Designing a minibinder against a Janibacter DUF4259 protein

The starting design is a 92-residue minibinder that lays a four-stranded sheet against a DUF4259 domain-containing protein from Janibacter. All structures here are computed, and every verdict on binding is a prediction, not a measurement.

Target sequence, possibly one domain of the protein: MILDEVLSAVQDDWVAEVEIYSLCLEAMSEEAGHDPDPVDVRAAAIEVAAGGVEQGLLVAGDLTRSGFVAWDLSPQESVARLREAWLGAAHPDVDWGEVAWFDSTEAGDARAGQSTSHS

Starting binder: SIIFMRVYRFRLSDGEIYRLLLRQTSDGHIEVTLLLPDLTKITVTSPMPVSGSREALEEVFEELLEQLLEAAEIADDEEELIELMEEIIESQ

This is the structural model for those sequences.
Amino acid sequence: MILDEVLSAVQDDWVAEVEIYSLCLEAMSEEAGHDPDPVDVRAAAIEVAAGGVEQGLLVAGDLTRSGFVAWDLSPQESVARLREAWLGAAHPDVDWGEVAWFDSTEAGDARAGQSTSHS
Amino acid sequence: SIIFMRVYRFRLSDGEIYRLLLRQTSDGHIEVTLLLPDLTKITVTSPMPVSGSREALEEVFEELLEQLLEAAEIADDEEELIELMEEIIESQ
Repeated sequence: MILDEVLSAVQDDWVAEVEIYSLCLEAMSEEAGHDPDPVDVRAAAIEVAAGGVEQGLLVAGDLTRSGFVAWDLSPQESVARLREAWLGAAHPDVDWGEVAWFDSTEAGDARAGQSTSHS
Repeated sequence: SIIFMRVYRFRLSDGEIYRLLLRQTSDGHIEVTLLLPDLTKITVTSPMPVSGSREALEEVFEELLEQLLEAAEIADDEEELIELMEEIIESQ
């Protein structure tokens, strides 16, 4: 599951949207045996990020010099914001933090531990 | 076109996390963006474009990534990492 790879990555440090795109690109390339359309990769990455936020596993926000600052939005509002920003970007494979940064929730941390079986 | 993309994280000897974004520009050049711990972005673009089969481009990107990761192991600090990265990319 791509979401589980995101949750694992966030245990080490905050994750940007482009990292989710990259994980989706790698998985879709391997499954298809050829390069997927960047528009399709963006769509998949949006659904991974949205799913993580909707399930209460991820929090969307901004990364600042003083650390991660969660958006002051409900999960549904955060999903709407990240969809609008990503779909509105000039290129599907956006740059570091152009759309959002992500931290994990307590539930997200617990799920990451179950995925490794060594938590 | 952004056909090839690689994202990497690594921890330098200073204990901080650095992030790399490697991709091909629409005109075929290799572009590398290093995200520093203070969120400053350093972008370096190869002087020559790269072309070839998908397999050939994959080999170029894998070799480049290997060189960048070796630089990360050698670098004593952020400044040296940036200098090594610039040297590697500008030789492409």

On the binder's first strand, M5 and V7 meet the target helix carrying V18 and S22. Binder L21 and L35 lie against target W96, and L39 against target L63 and T64. Binder R9, R19, R23, K41 and R54 form salt bridges with acidic target residues. Every replacement is in the binder, and each mutant is compared with the parent, the best design up to that point.

Problem. What does R54K, in the first helix, do?

Solution. The modelled interaction holds steady. Lysine keeps arginine's salt bridge to target D35, so either positive side chain seems to serve.

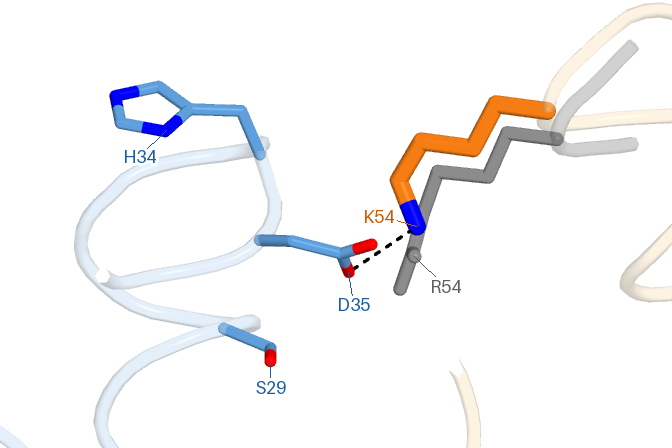
R54K beside target S29, H34 and D35, with the old side chain gray, the new one orange and target residues blue. Here and below, any dashes link polar atoms that lie close in one sampled model; only those that persist from model to model count as bonds in the text.

Problem. How does I3L+V7F+L39R fare, spanning the opening loop and the first and fourth strands?

Solution. It gives a predicted loss. Position 3 remains peripheral, and F7 touches the same target residues as valine. R39 gains a salt bridge to target D13 but leaves target T64. Losing that leucine fit may matter, though no replacement is isolated.

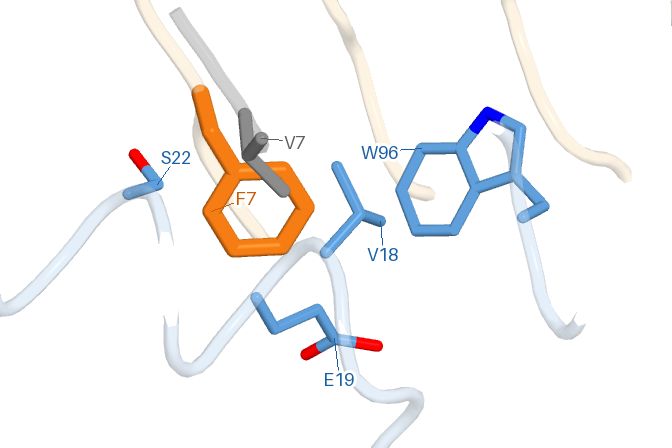
V7F with target V18, E19, S22 and W96.

Problem. What follows from R23S, on the second strand?

Solution. The modelled interaction gets weaker. Arginine pairs with target D93 and D95 and hydrogen-bonds to the D93 backbone. Serine, short and uncharged, makes no lasting contact with this acidic loop.

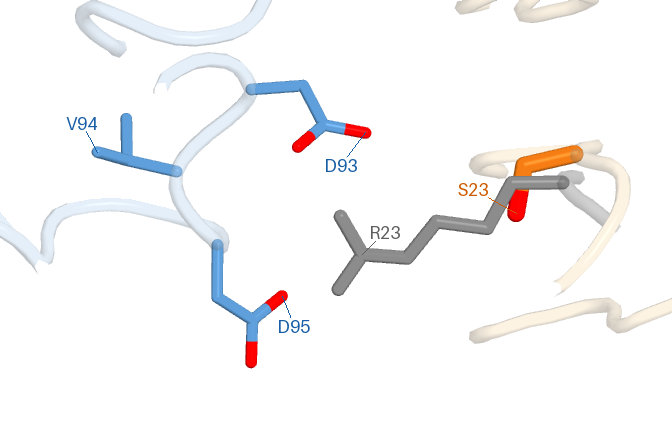
R23S near target D93, V94 and D95.

Problem. What about M5V+R9I+R23H, across the first two strands?

Solution. Predicted binding is little changed. V5 retains only target S22, I9 loses arginine's polar bonds, and H23 leaves the target. However, the binder shifts, bringing R6 to target E26 and T33 to target W96. The new pose may offset the losses, so this does not show that R23 is dispensable.

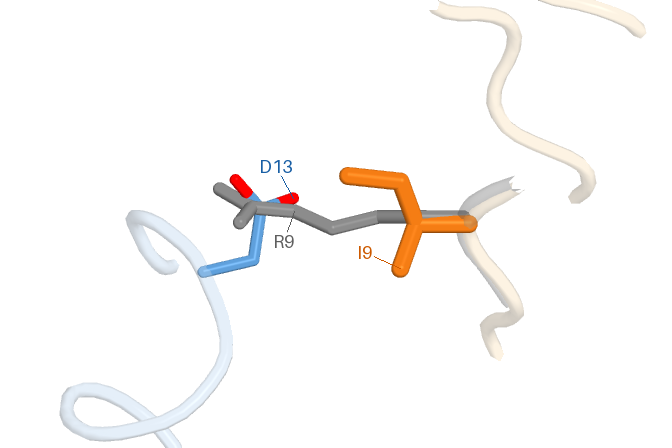
R9I near target D13, with the old binder laid onto the new pose.

Problem. How does R19E+L39T+T40R, on the second and fourth strands, compare?

Solution. The predicted loss is large, and the binder cannot be placed reliably. In the parent, R19 pairs with target D13 and lies against target W96 and W101; glutamate there would plausibly be repelled. L39 is also lost, and T40 only grazes target R65, so the blame cannot be assigned.

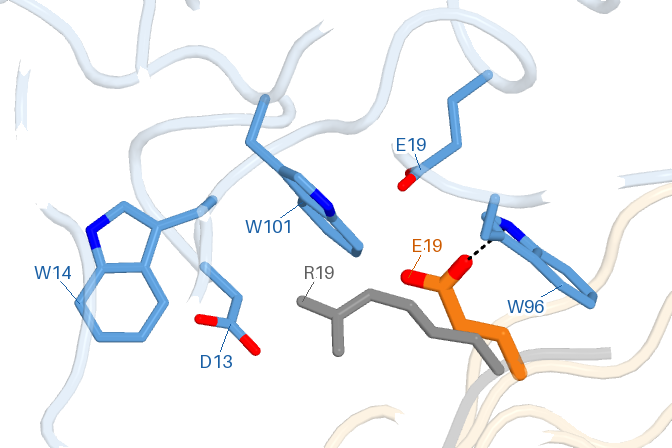
R19E with target D13, W14, E19, W96 and W101.

Problem. What does T33M do on the third strand?

Solution. There is no clear predicted change. Threonine skims target W96, while the longer methionine rests against both it and target D95. The added contact brings no evident benefit.

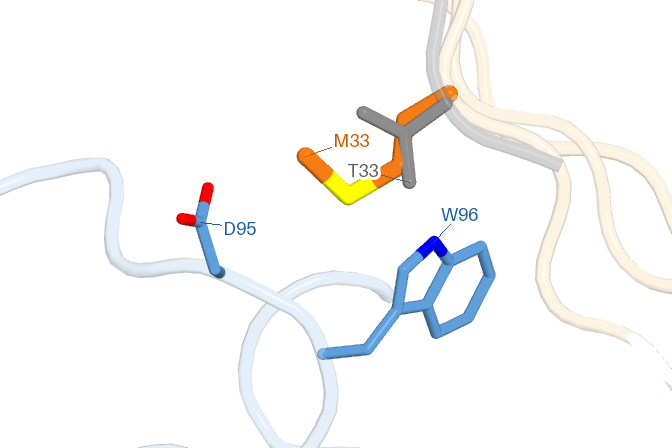
T33M beside target D95 and W96.

Problem. What happens with V7Y+R9W+R54I, in the first strand and first helix?

Solution. The modelled interaction gets much weaker. Y7 loses target S22. W9 lies against target D12 and D13 but lacks arginine's backbone hydrogen bonds and its salt bridge to target E19. I54 lets go of target D35. Removing positive charge from an acidic interface is a likely, unproven cause.

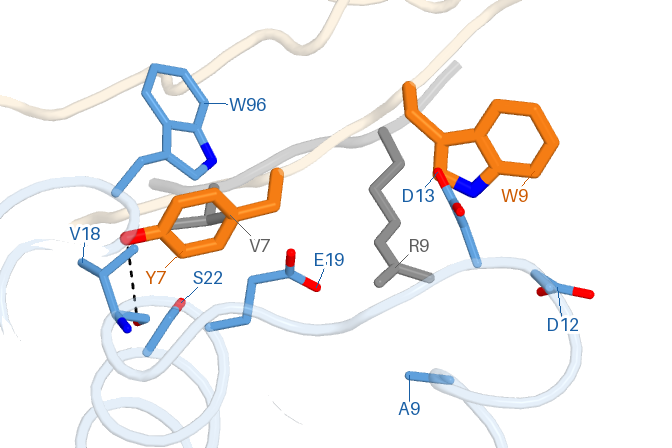
R9W and V7Y with target D12, D13, E19, S22 and W96.

Problem. How does I17R, on the second strand, fare?

Solution. The modelled interaction gets stronger. Isoleucine hardly reaches target D12 and D13, whereas arginine forms salt bridges with both, and binder R9 now pairs with target D12 too. Charge matching probably explains the gain. This mutant becomes the parent.

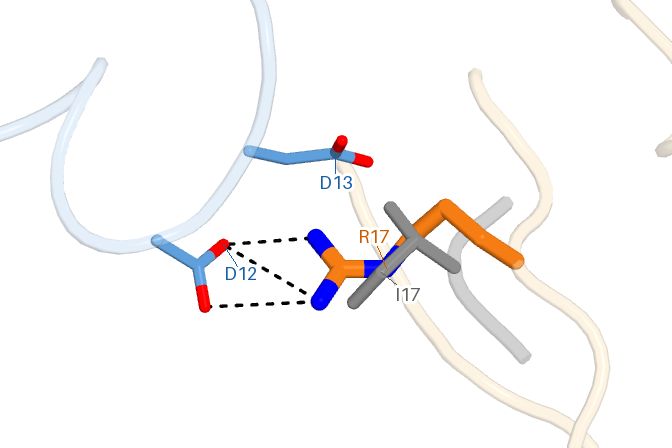
I17R beside target D12 and D13.

Problem. What does R9K do on the first strand?

Solution. It brings a predicted gain and is carried forward. Lysine keeps the bonds to target E19 and the W14 backbone, swaps target D12 for D13 as a salt-bridge partner, and touches target W96. Binder R17 adds a hydrogen bond to the target D12 backbone. The two side chains may now share the acidic patch more comfortably.

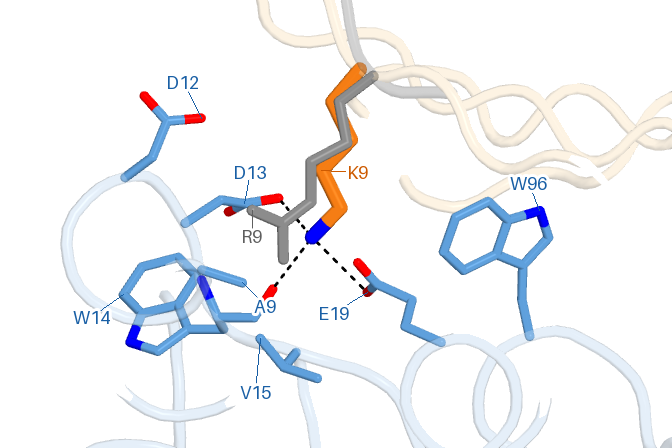
R9K among target D12, D13, W14, E19 and W96.

Problem. What comes of I3V, in the opening loop?

Solution. The modelled interaction stays level. Position 3 keeps its backbone hydrogen bond to target D35, which needs no particular side chain, although binder I2 loses its own.

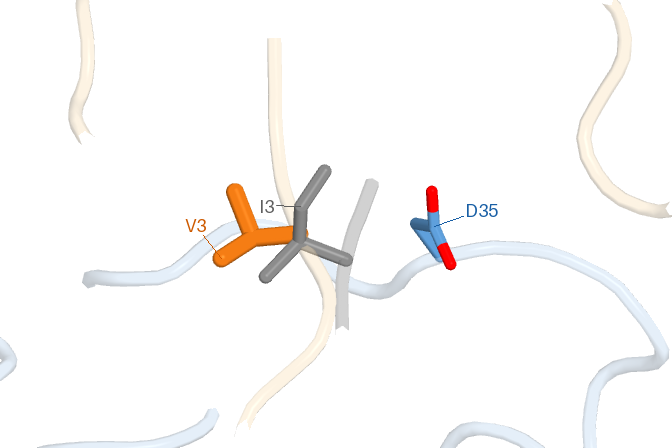
I3V beside target D35.

Problem. And L21S, on the second strand?

Solution. Neither gain nor loss is predicted. Serine gives up leucine's contact with target V18, stays against target W96 and hydrogen-bonds to target D95. Binder R23 and T33 also engage that aspartate, so polar contacts may compensate for lost nonpolar ones.

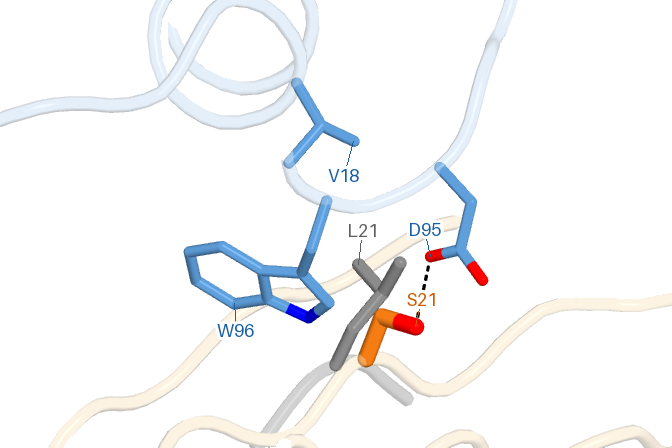
L21S with target V18, D95 and W96.

Problem. What does S1D do at the binder's amino terminus?

Solution. Predicted binding is about the same. Both side chains merely brush target D35, probably too loosely for the added negative charge to count.

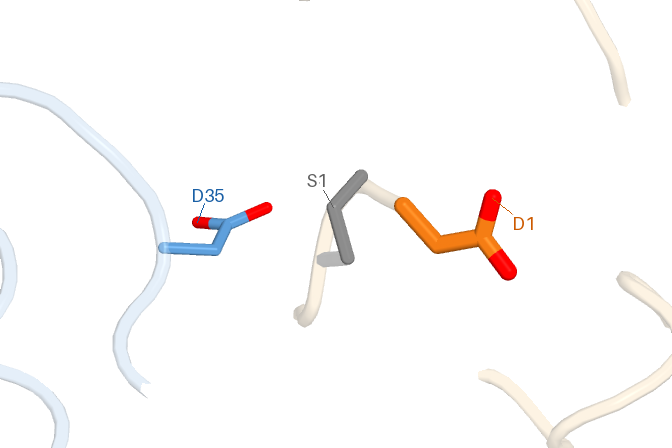
S1D near target D35.

Problem. What is the effect of L39G, on the fourth strand?

Solution. A large loss is predicted. Glycine has no side chain to cover target L63 and T64, and the opening loop also loses its hydrogen bonds to target D35. Leucine appears to anchor this edge, though glycine may also loosen the strand.

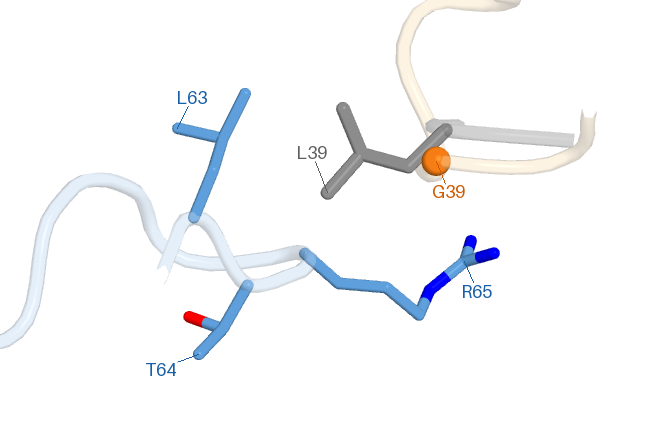
L39G near target L63, T64 and R65.

Problem. How does I3V+L21S+T33V fare, in the opening loop and middle strands?

Solution. The modelled interaction gets stronger, making this the new parent. V3 now nestles against target L25, D35 and P38, S21 keeps target W96, and V33 touches target D95 and W96. I3V and L21S each make little difference alone, so the gain may come from T33V or from the combination.

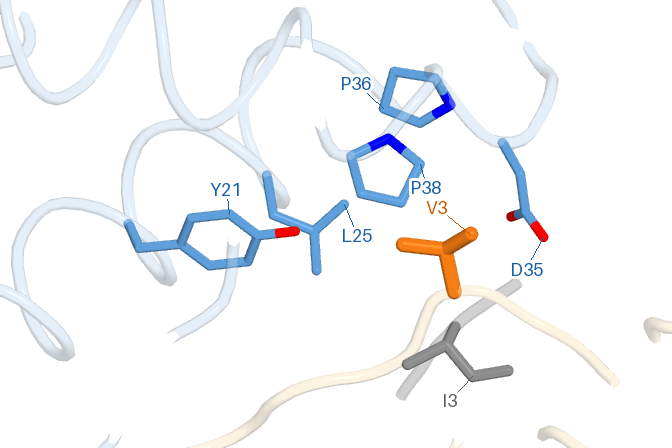
I3V with target Y21, L25, D35, P36 and P38.

Problem. What about L20I+S21H+L39Y, on the second and fourth strands?

Solution. The result is a large predicted loss. Position 20 remains marginal. H21 reaches target V18 and hydrogen-bonds to target D93 and D95, while Y39 trades target T64 for W14 and W101. Binder V3, however, loses target L25 and D35. The bulkier rings may unseat the far edge, but their effects are not separated.

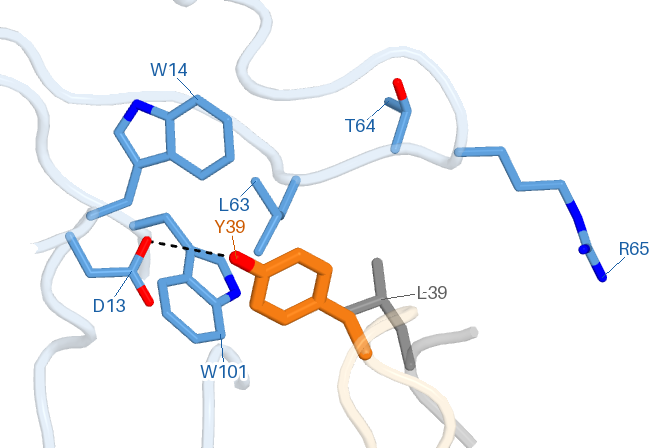
L39Y with target W14, L63, T64 and W101.

Problem. What follows from M5I+R17A+R19I, on the first two strands?

Solution. The modelled interaction gets far weaker, with no dependable placement of the binder. The mutant removes the arginines that pair with target D12 and D13, along with the methionine touching target V18, S22 and D93. Lost charge pairing is a plausible cause, but M5I may contribute.

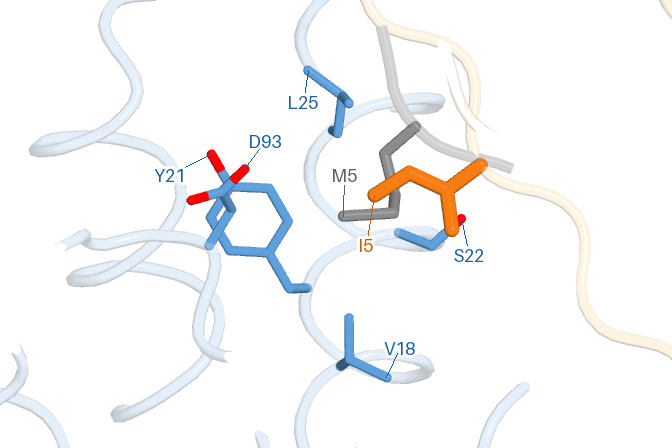
M5I with target V18, Y21, S22, L25 and D93.

Problem. What does R17K do on the second strand?

Solution. The prediction hardly moves. The salt bridge passes from target D12 to D13, suggesting that positive charge matters more here than the exact partner.

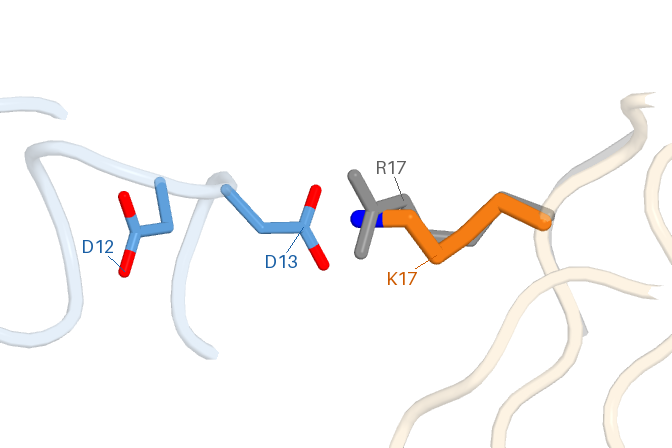
R17K beside target D12 and D13.

Problem. How does S21I, on the same strand, compare?

Solution. The modelled interaction gets weaker. Isoleucine adds target V18 to the contact with target W96, but binder V7 loses target S22 and R23 loses its bond to the target D93 backbone. Since leucine is tolerated in an earlier parent, isoleucine's branching near the backbone or the changed surroundings may be responsible.

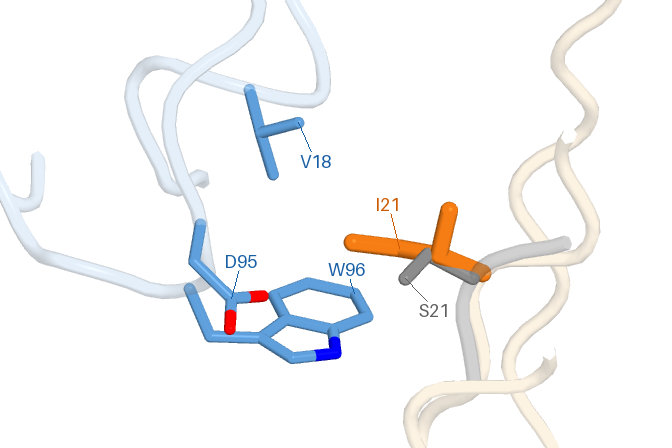
S21I with target V18, D95 and W96.

Problem. What happens with V7I+H29I+Q67R, in the first and third strands and first helix?

Solution. Predicted binding is essentially unchanged, and the parent stays. I7 keeps target E19 and W96 but loses target S22, while binder S21 gains a hydrogen bond to target W96. Positions 29 and 67 stay clear of the target.

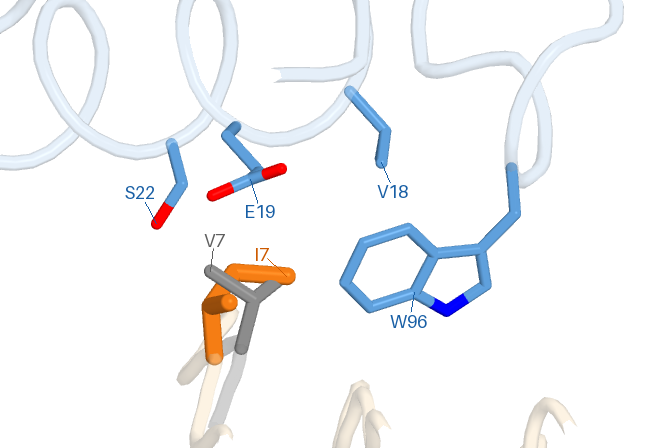
V7I with target V18, E19, S22 and W96.

The best design overall is I3V+R9K+I17R+L21S+T33V. Its interface is modelled with confidence, and its predicted binding is far stronger than the starting design's.

Final binder: SIVFMRVYKFRLSDGERYRLSLRQTSDGHIEVVLLLPDLTKITVTSPMPVSGSREALEEVFEELLEQLLEAAEIADDEEELIELMEEIIESQ

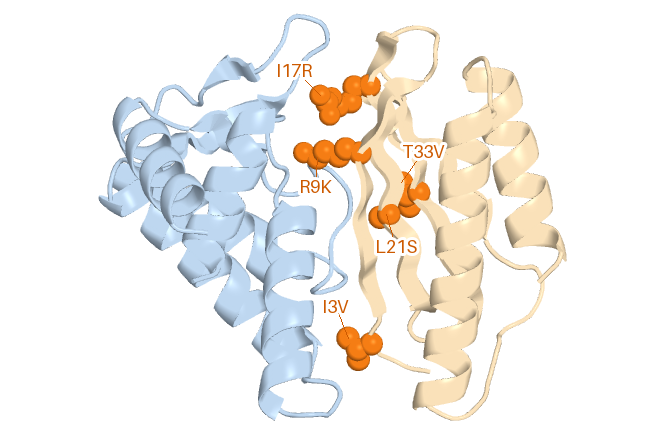
The whole final complex, with the target pale blue, the binder pale orange and side chains that differ from the start as orange spheres.

The predictions favor positive side chains facing this target's acidic patches. Binder K9, R17 and R19 serve target D12, D13 and E19, with lysine preferred at 9 and either lysine or arginine at 17. Binder R23 and K41 hold the target's D93 to D95 loop, and arginine or lysine at 54 meets target D35.

They also favor well-fitted contacts between those charges: leucine at binder 39 against target L63 and T64, and V7, S21, V33 and L35 around target W96. Binder V3 and M5 complete the interface along the target's V18 to L25 helix. Some of these, including L35 and K41, are never varied and are supported only by their contacts.

The models argue against glycine at binder 39, serine at 23 and isoleucine at 21. Removing the charge at 19 or placing aromatic rings at 7, 9 or 39 also accompanies predicted losses, though only in combined mutants. Extra contact alone does not ensure a predicted gain, particularly when neighboring residues lose theirs.